Design review of a minibinder against a Limosilactobacillus C2H2-type domain protein

The target is a C2H2-type domain-containing protein from Limosilactobacillus, and the sequence used may be a single domain of it. The site combines helical and loop residues, with aromatic side chains set among polar and acidic ones.

Target sequence: MTLDYKDHHCKICGKYDELAWTNGGYCNKCFKLHNLEKIRESIEEGEPDTFSGDYVVCPYCGAAIDEADLIDYPELYEDGEHEITCEDCGKEFKVETMVSYDWETHKMEEE

Starting binder, 68 residues: SYANLILEPIKELREIAPEEAKERIDRFRERFMRRIIEARSRREEYRVWMENRIEAIKLRREVIKLLQ

Folding the sequences together gives this model.
């Protein structure tokens, strides 16, 4: 992947996003959608690869639970293994949650 | 790979960076690579990428400031 050091515009939607530089040329929104498409492709190919920081994806049918819907699954926010039932296909599948934290600090003189 | 999401832009940044910034870029790259080598799984590699994105962006901002 090659990015111009001045170019922070998403290669899909064209919007300015500084994160595109470290997201392979995608703004955050388009990066999430691109990754979901790759997950679903892996499921269709019969070798599910559902690792995601943004979605819980049924490994059988590709139905995705996004951040807005994850409020209904508070147990999935705890580190470890869980089981849930896919609301689209009805199959039970295992969810492995990996919890991490991000911190950023600033000196008090920042503007 | 998640490592390349940082390594490729950092390589390009180094190519345009003034000489006084190259040592800082090299130190960042060395620390990042050490963390990547220690990663035992894609989950660990993803975490290293996530943890280092902001520092990489700050480094880029400093290089651009020096080029002005």

The binder meets the site with helices 1 and 3. They cover the target's Trp21, Thr22, Phe31 and Phe51, and form salt bridges with its Glu18 and Asp49. Nothing here has been assayed: all structures and effects on binding are model predictions. Each variant is made from, and compared with, the best design so far, called the parent. Mutated positions always belong to the binder.

1. Leu5 to Ala, Ile10 to Val and Leu13 to Asn all fall in helix 1. Leu5 rests against the target's Phe31, while Leu13 contacts its Trp21 and Ile10 grazes that same ring. This variant is predicted to underperform the parent by a wide margin, and no reliable complex emerges. All three mutations remove nonpolar surface near aromatic rings, a plausible cause, though their shares cannot be separated.

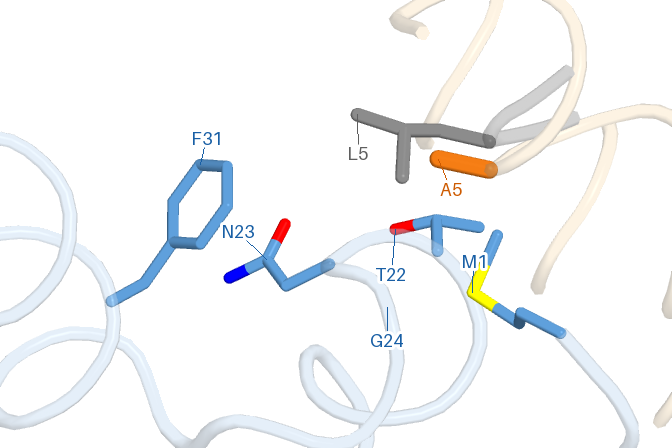
Leu5 to Ala near the target's Thr22, Asn23 and Phe31, with the old side chain gray, the new one orange and target residues blue. These views use one predicted model apiece and draw its polar contacts as dashes; only those that persist from model to model count as bonds in the text.

2. Lys58 to Asn changes a helix 3 residue that has no lasting contact with the target. Computed affinity about matches the parent's. Asn58 also stays clear of the interface, which probably explains why losing the charge matters so little. The starting design remains the parent.

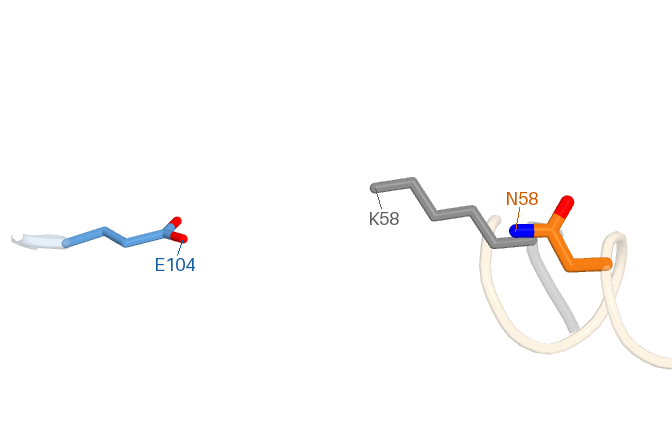
Lys58 to Asn, with the target's Glu104.

3. Pro9 to Tyr replaces a helix 1 residue lying against the target's Trp21, and Arg61 to Gln removes the helix 3 partner of its Glu18. Together the mutations severely compromise predicted affinity, and the binder cannot be placed with confidence. A large ring may not fit where proline sits so close to Trp21, but this pair alone cannot distinguish crowding from the loss of a salt bridge.

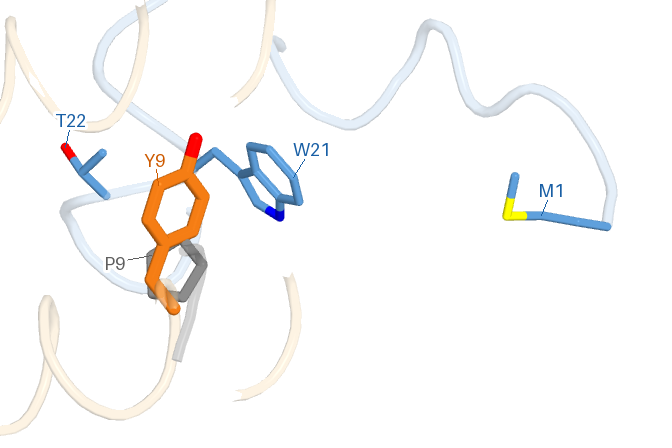
Pro9 to Tyr beside the target's Trp21 and Thr22.

4. Leu5 to Ala returns, now with Ile10 to Pro. The old residues touch the target's Phe31 and, lightly, its Trp21. The binder carrying both is predicted to fall far short of the parent, with no dependable binding mode. Alanine offers Phe31 less surface, and a second proline directly after Pro9 could distort helix 1. Either might account for the result.

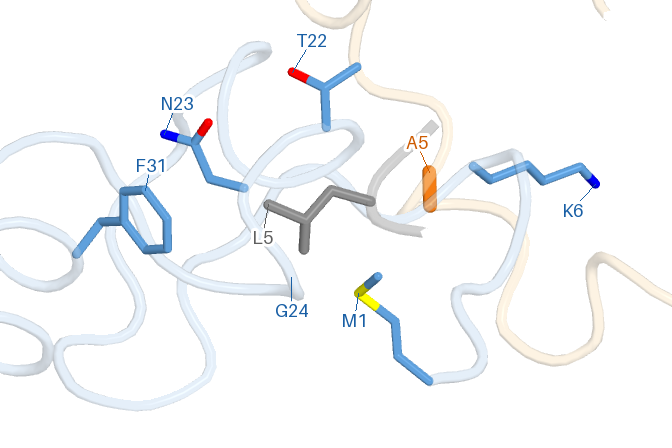
Leu5 to Ala, with the target's Thr22, Asn23, Gly24 and Phe31.

5. Arg42 to Phe, Trp49 to Arg and Arg61 to Lys alter three contacts along helix 3. Arg42 pairs with the target's Asp49 and leans on Phe51; Trp49 touches its Phe31 and hydrogen bonds to the Thr22 backbone; Arg61 pairs with its Glu18. Modelled affinity drops sharply, and the arrangement of the complex becomes uncertain. Lysine keeps its position positive, so the likelier costs are the lost charge at 42 and a charge replacing the ring at 49.

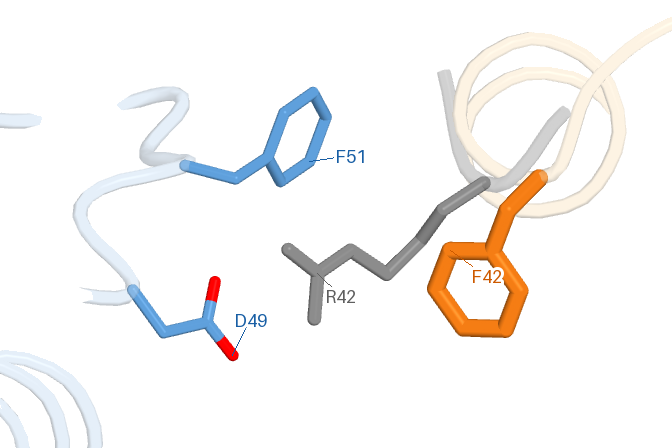
Arg42 to Phe near the target's Asp49 and Phe51.

6. Arg43 to Pro and Ala56 to His both lie in helix 3. Arg43 contacts the target's Phe51 and Met98, and Ala56 just reaches its Trp21 and Thr22. The mutations greatly weaken predicted binding and leave no credible docked structure. Proline may disturb the helix, and histidine may be too bulky for the space alanine occupies; neither is tested alone.

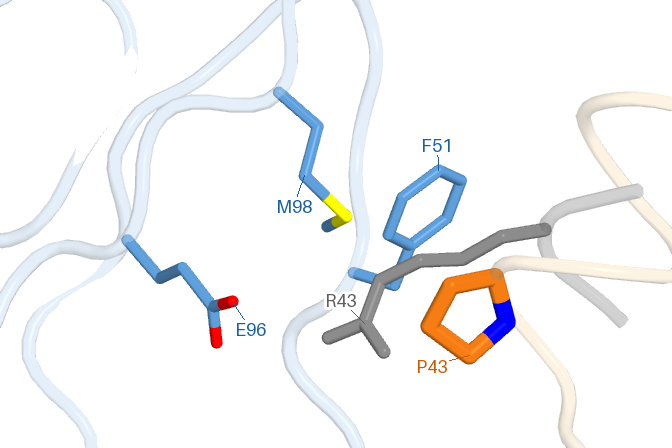
Arg43 to Pro, with the target's Phe51, Glu96 and Met98.

7. Leu5 to Asn comes with Glu12 to Phe and Lys58 to Leu. Of the old residues, only Leu5 holds a regular target contact, with Phe31. This variant is expected to underperform the parent, and its placement is unreliable. A polar amide is probably a poor substitute for leucine against a phenyl ring, although the two new hydrophobic residues could also contribute.

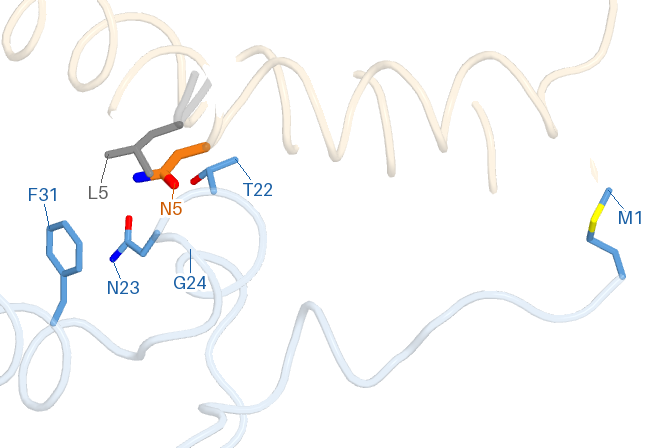
Leu5 to Asn near the target's Asn23, Gly24 and Phe31.

8. Leu13 to Glu is a single mutation at a helix 1 contact with the target's Trp21. Predicted affinity decreases steeply relative to the parent, and the model finds no convincing complex. Here the cost belongs to one position. The likely reason is that a carboxylate, which prefers water, cannot cover the indole ring as a hydrophobic side chain does.

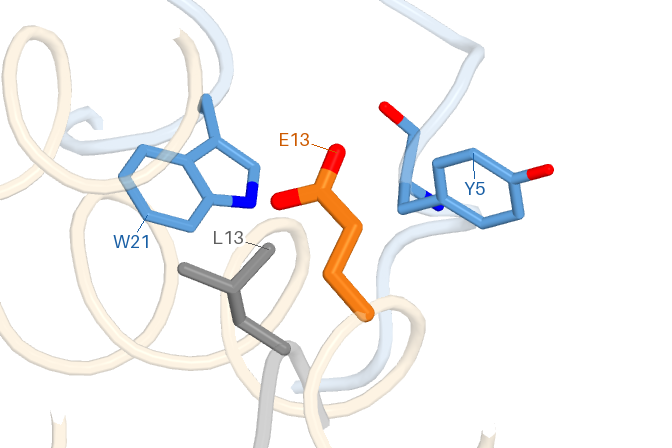
Leu13 to Glu, with the target's Tyr5 and Trp21.

9. Arg61 to Ala truncates the side chain that forms a salt bridge with the target's Glu18. The mutation largely spares predicted affinity. Ala61 makes no persistent contact, and the binder's Glu51 now sits near the like-charged Asp102 of the target. The bridge appears dispensable, which points toward Pro9 to Tyr as the main problem in variant 3. With no gain, the parent keeps Arg61.

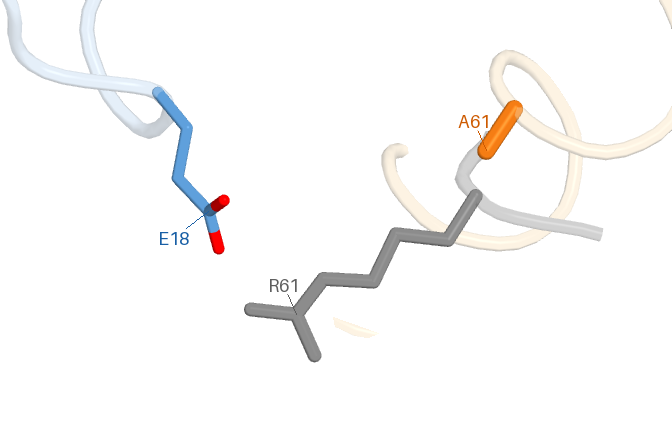
Arg61 to Ala beside the target's Glu18.

10. Arg53 to His changes a helix 3 residue that lies along the target's Thr22 and hydrogen bonds to its Asn23. The resulting binder is predicted to underperform the parent, and its position on the target is unresolved. Histidine is shorter and less flexible than arginine, so it probably cannot both cover Thr22 and reach Asn23.

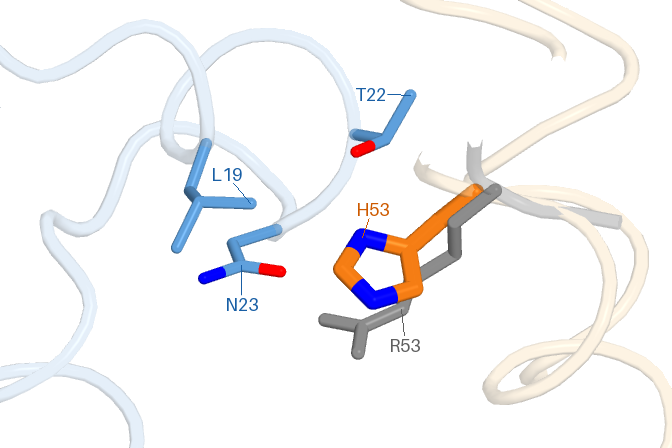
Arg53 to His, with the target's Leu19, Thr22 and Asn23.

11. Pro9 to Ala is paired with Trp49 to Phe. Pro9 touches the target's Trp21, while Trp49 touches its Phe31 and hydrogen bonds to the Thr22 backbone. Computed affinity increases, and this variant becomes the parent. Ala9 retains the Trp21 contact, and Phe49 stays against Phe31 while giving up the hydrogen bond. The binder's Tyr2 gains contacts with the target's Phe31 and Asn35, and its Leu5 with Asn23. A more regular helix 1 and a smaller ring may let the surfaces settle together, but the credit belongs to the pair.

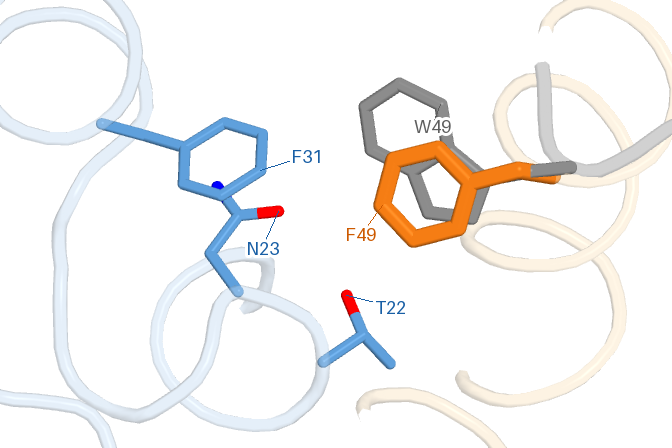
Trp49 to Phe near the target's Thr22, Asn23 and Phe31.

12. Leu13 to Tyr puts an aromatic ring where leucine meets the target's Trp21. The mutation heavily compromises predicted affinity, and no trustworthy complex results. Tyrosine can in principle pair well with tryptophan, and the contacts do not explain why it fails in this parent. Leu13 stays.

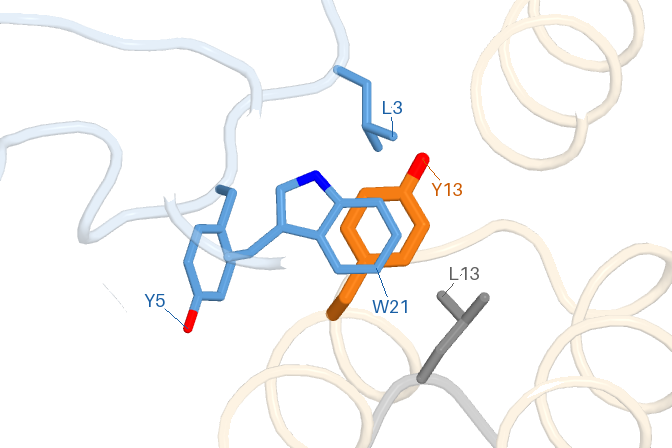
Leu13 to Tyr, with the target's Leu3, Tyr5 and Trp21.

13. Ile6 to Leu in helix 1 joins Arg43 to Gln and Leu67 to Tyr in helix 3. In this parent Ile6 only brushes the target's Thr22, Arg43 contacts its Met98 and Ser100, and Leu67 is off the interface. The variant is predicted to outperform the parent and replaces it. Leu6 sits more fully against Thr22, and Gln43 touches Phe51 and Met98 while hydrogen bonding to the Met98 backbone. The binder's Ala9 gains a backbone hydrogen bond to the target's Trp21, and Tyr67 makes no regular contact. A closer fit at 6 and 43 is a reasonable explanation, though no mutation is isolated.

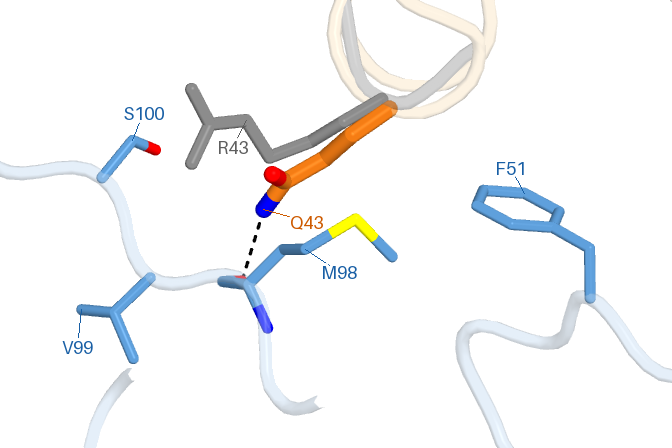
Arg43 to Gln, with the target's Phe51, Met98, Val99 and Ser100.

14. Phe49 to Leu removes the ring that meets the target's Phe31 but keeps the position hydrophobic. Modelled affinity falls far below the parent's. Leu49 has no sustained target contact, and the hydrogen bonds from the binder's Ala9 to Trp21 and from its Arg53 to Asn28 disappear. A new salt bridge between the binder's Arg60 and the target's Asp7 does not compensate. An aromatic ring seems necessary to reach Phe31 and steady the neighboring contacts.

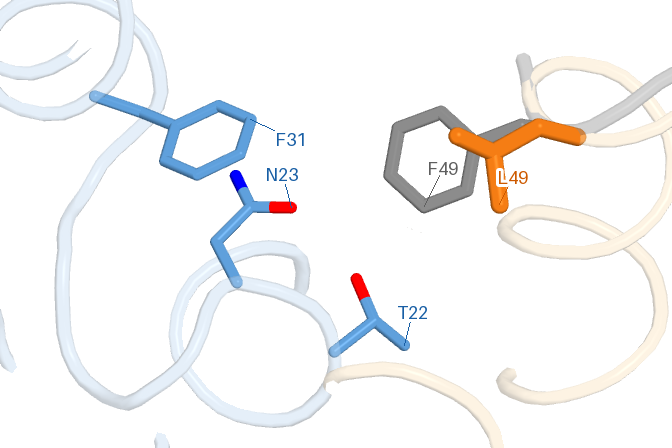
Phe49 to Leu near the target's Thr22, Asn23 and Phe31.

15. Arg42 to Glu reverses the charge of a residue that pairs with the target's Asp49 and touches its Phe51, while Tyr67 to Ile changes one outside the interface. The mutations reduce predicted affinity and are not kept. Glu42 pairs with the target's Lys38 instead, and Ile67 reaches its Tyr5. The binder's Ser41 now hydrogen bonds to Asp49, and its Gln43 meets Asn35 and Ile39. Helix 1 loses contacts with the target's Trp21, Asn23 and Asn35. The binder appears to shift, gaining new partners at the expense of a better fit.

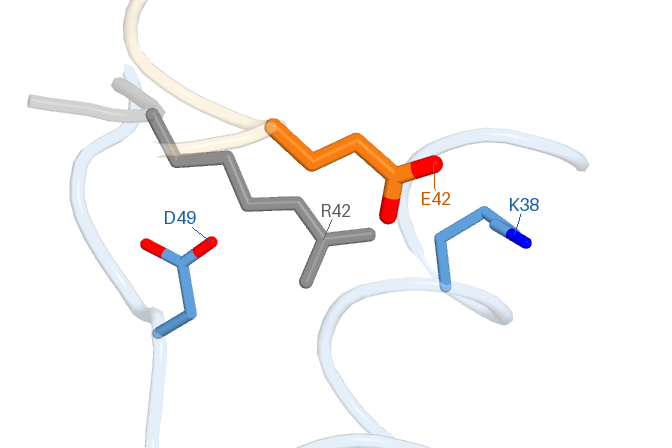
Arg42 to Glu, with the target's Lys38 and Asp49.

16. Leu13 to Tyr is tried again at the contact with the target's Trp21, this time in a parent carrying Leu6, Gln43 and Tyr67. The variant is predicted to outperform that parent and takes its place. Tyr13 lies against Trp21, the binder's Tyr46 adds a contact with the target's Gly53, and its Arg60 forms a salt bridge with Asp7. Hydrogen bonds from the binder's Tyr2 to Asn35 and from Arg60 to His8 are lost. The contrast with variant 12 suggests that the intervening mutations seat helix 1 so that the ring fits, though the contacts do not establish how.

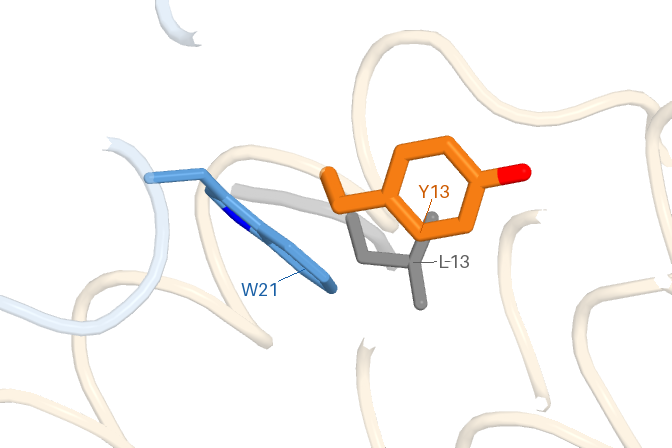
Leu13 to Tyr beside the target's Trp21.

17. Gln43 to Ile and Arg53 to Tyr change helix 3 at separate patches. Gln43 touches the target's Phe51 and Met98; Arg53 runs along its Leu19, Thr22 and Asn23 and hydrogen bonds to Asn23 and Asn28. Computed affinity decreases greatly, with no well-defined complex. As with histidine in variant 10, a rigid ring probably cannot reproduce arginine's reach and hydrogen bonding. Isoleucine, which is less suited to a helix, may add to the cost.

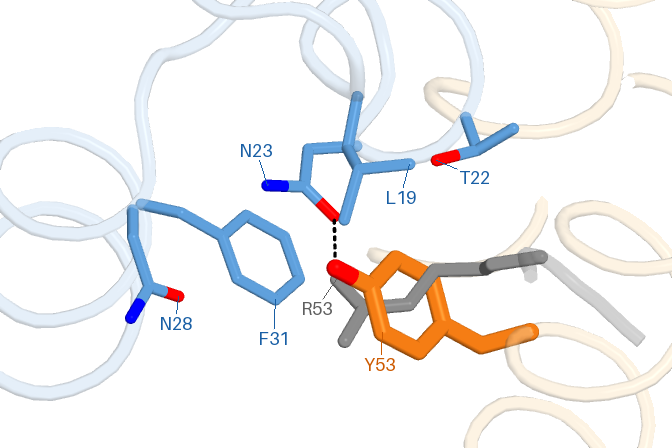
Arg53 to Tyr, with the target's Leu19, Thr22, Asn23 and Asn28.

18. Leu6 to Met alters a contact with the target's Thr22, and Ile57 to Ala shortens a helix 3 side chain spanning its Glu18, Leu19 and Trp21. The pair sharply compromises predicted affinity, and the binder's placement becomes doubtful. Methionine is the milder substitution, so a gap left at position 57 is the more plausible cause, but that is untested.

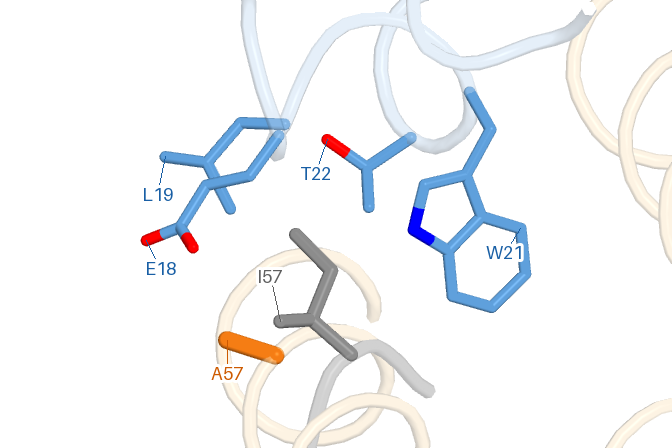
Ile57 to Ala near the target's Glu18, Leu19 and Trp21.

19. Ala9 to Pro, Tyr13 to Leu and Gln43 to Arg restore three starting residues. Ala9 and Tyr13 both contact the target's Trp21, with Ala9 adding a backbone hydrogen bond, and Gln43 touches its Phe51 and Met98. This binder is predicted to underperform the parent by a large margin. The restored residues reach the same partners, but the hydrogen bond at position 9 is gone, as is the contact between the binder's Tyr46 and the target's Gly53. The binder's Glu51 again approaches the target's Asp102. The quality of the fit seems to matter more than which residues touch.

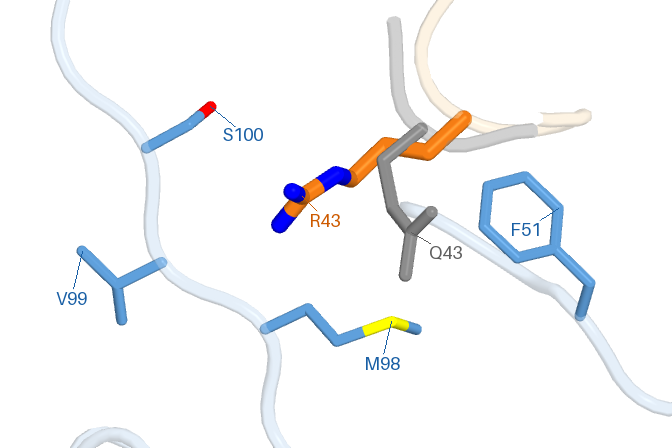
Gln43 to Arg, with the target's Phe51, Met98, Val99 and Ser100.

The best design is variant 16, which has a confidently modelled interface and is predicted to bind far better than the start. It carries Ile6 to Leu, Pro9 to Ala, Leu13 to Tyr, Arg43 to Gln, Trp49 to Phe and Leu67 to Tyr.

Final binder: SYANLLLEAIKEYREIAPEEAKERIDRFRERFMRRIIEARSRQEEYRVFMENRIEAIKLRREVIKLYQ

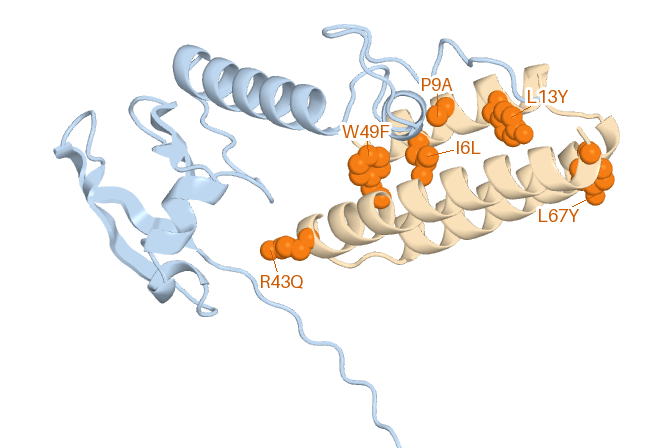
The final complex, with the target pale blue, the binder pale orange and side chains that differ from the start as orange spheres.

The predictions favor a binder that closely surrounds the target's Trp21 and Phe31. Around Trp21, they favor a small residue at 9, alanine at 56, isoleucine at 57 and a hydrophobic or aromatic residue at 13, where tyrosine helps only in the background containing Leu6, Gln43 and Tyr67. Against Phe31 they favor an aromatic ring at 49, supported by Tyr2 and Leu5, with Leu6 covering the nearby Thr22.

Among the polar contacts, the predictions favor Arg53 for its reach to the target's Asn23 and Asn28, and Arg42 opposite its Asp49. The binder's Gln43 and Tyr46 join Arg42 around the target's Phe51, and Arg60 links its Asp7, His8 and Trp21. Position 58 tolerates asparagine and position 61 alanine, at least in the starting design.

The clearest things to avoid, each predicted from a single mutation, are glutamate at 13, leucine at 49 and histidine at 53. Combined mutations also argue, less firmly, against small or polar residues at 5, bulk at 9 or 56, truncation at 57, a negative charge at 42 and prolines within the binding helices.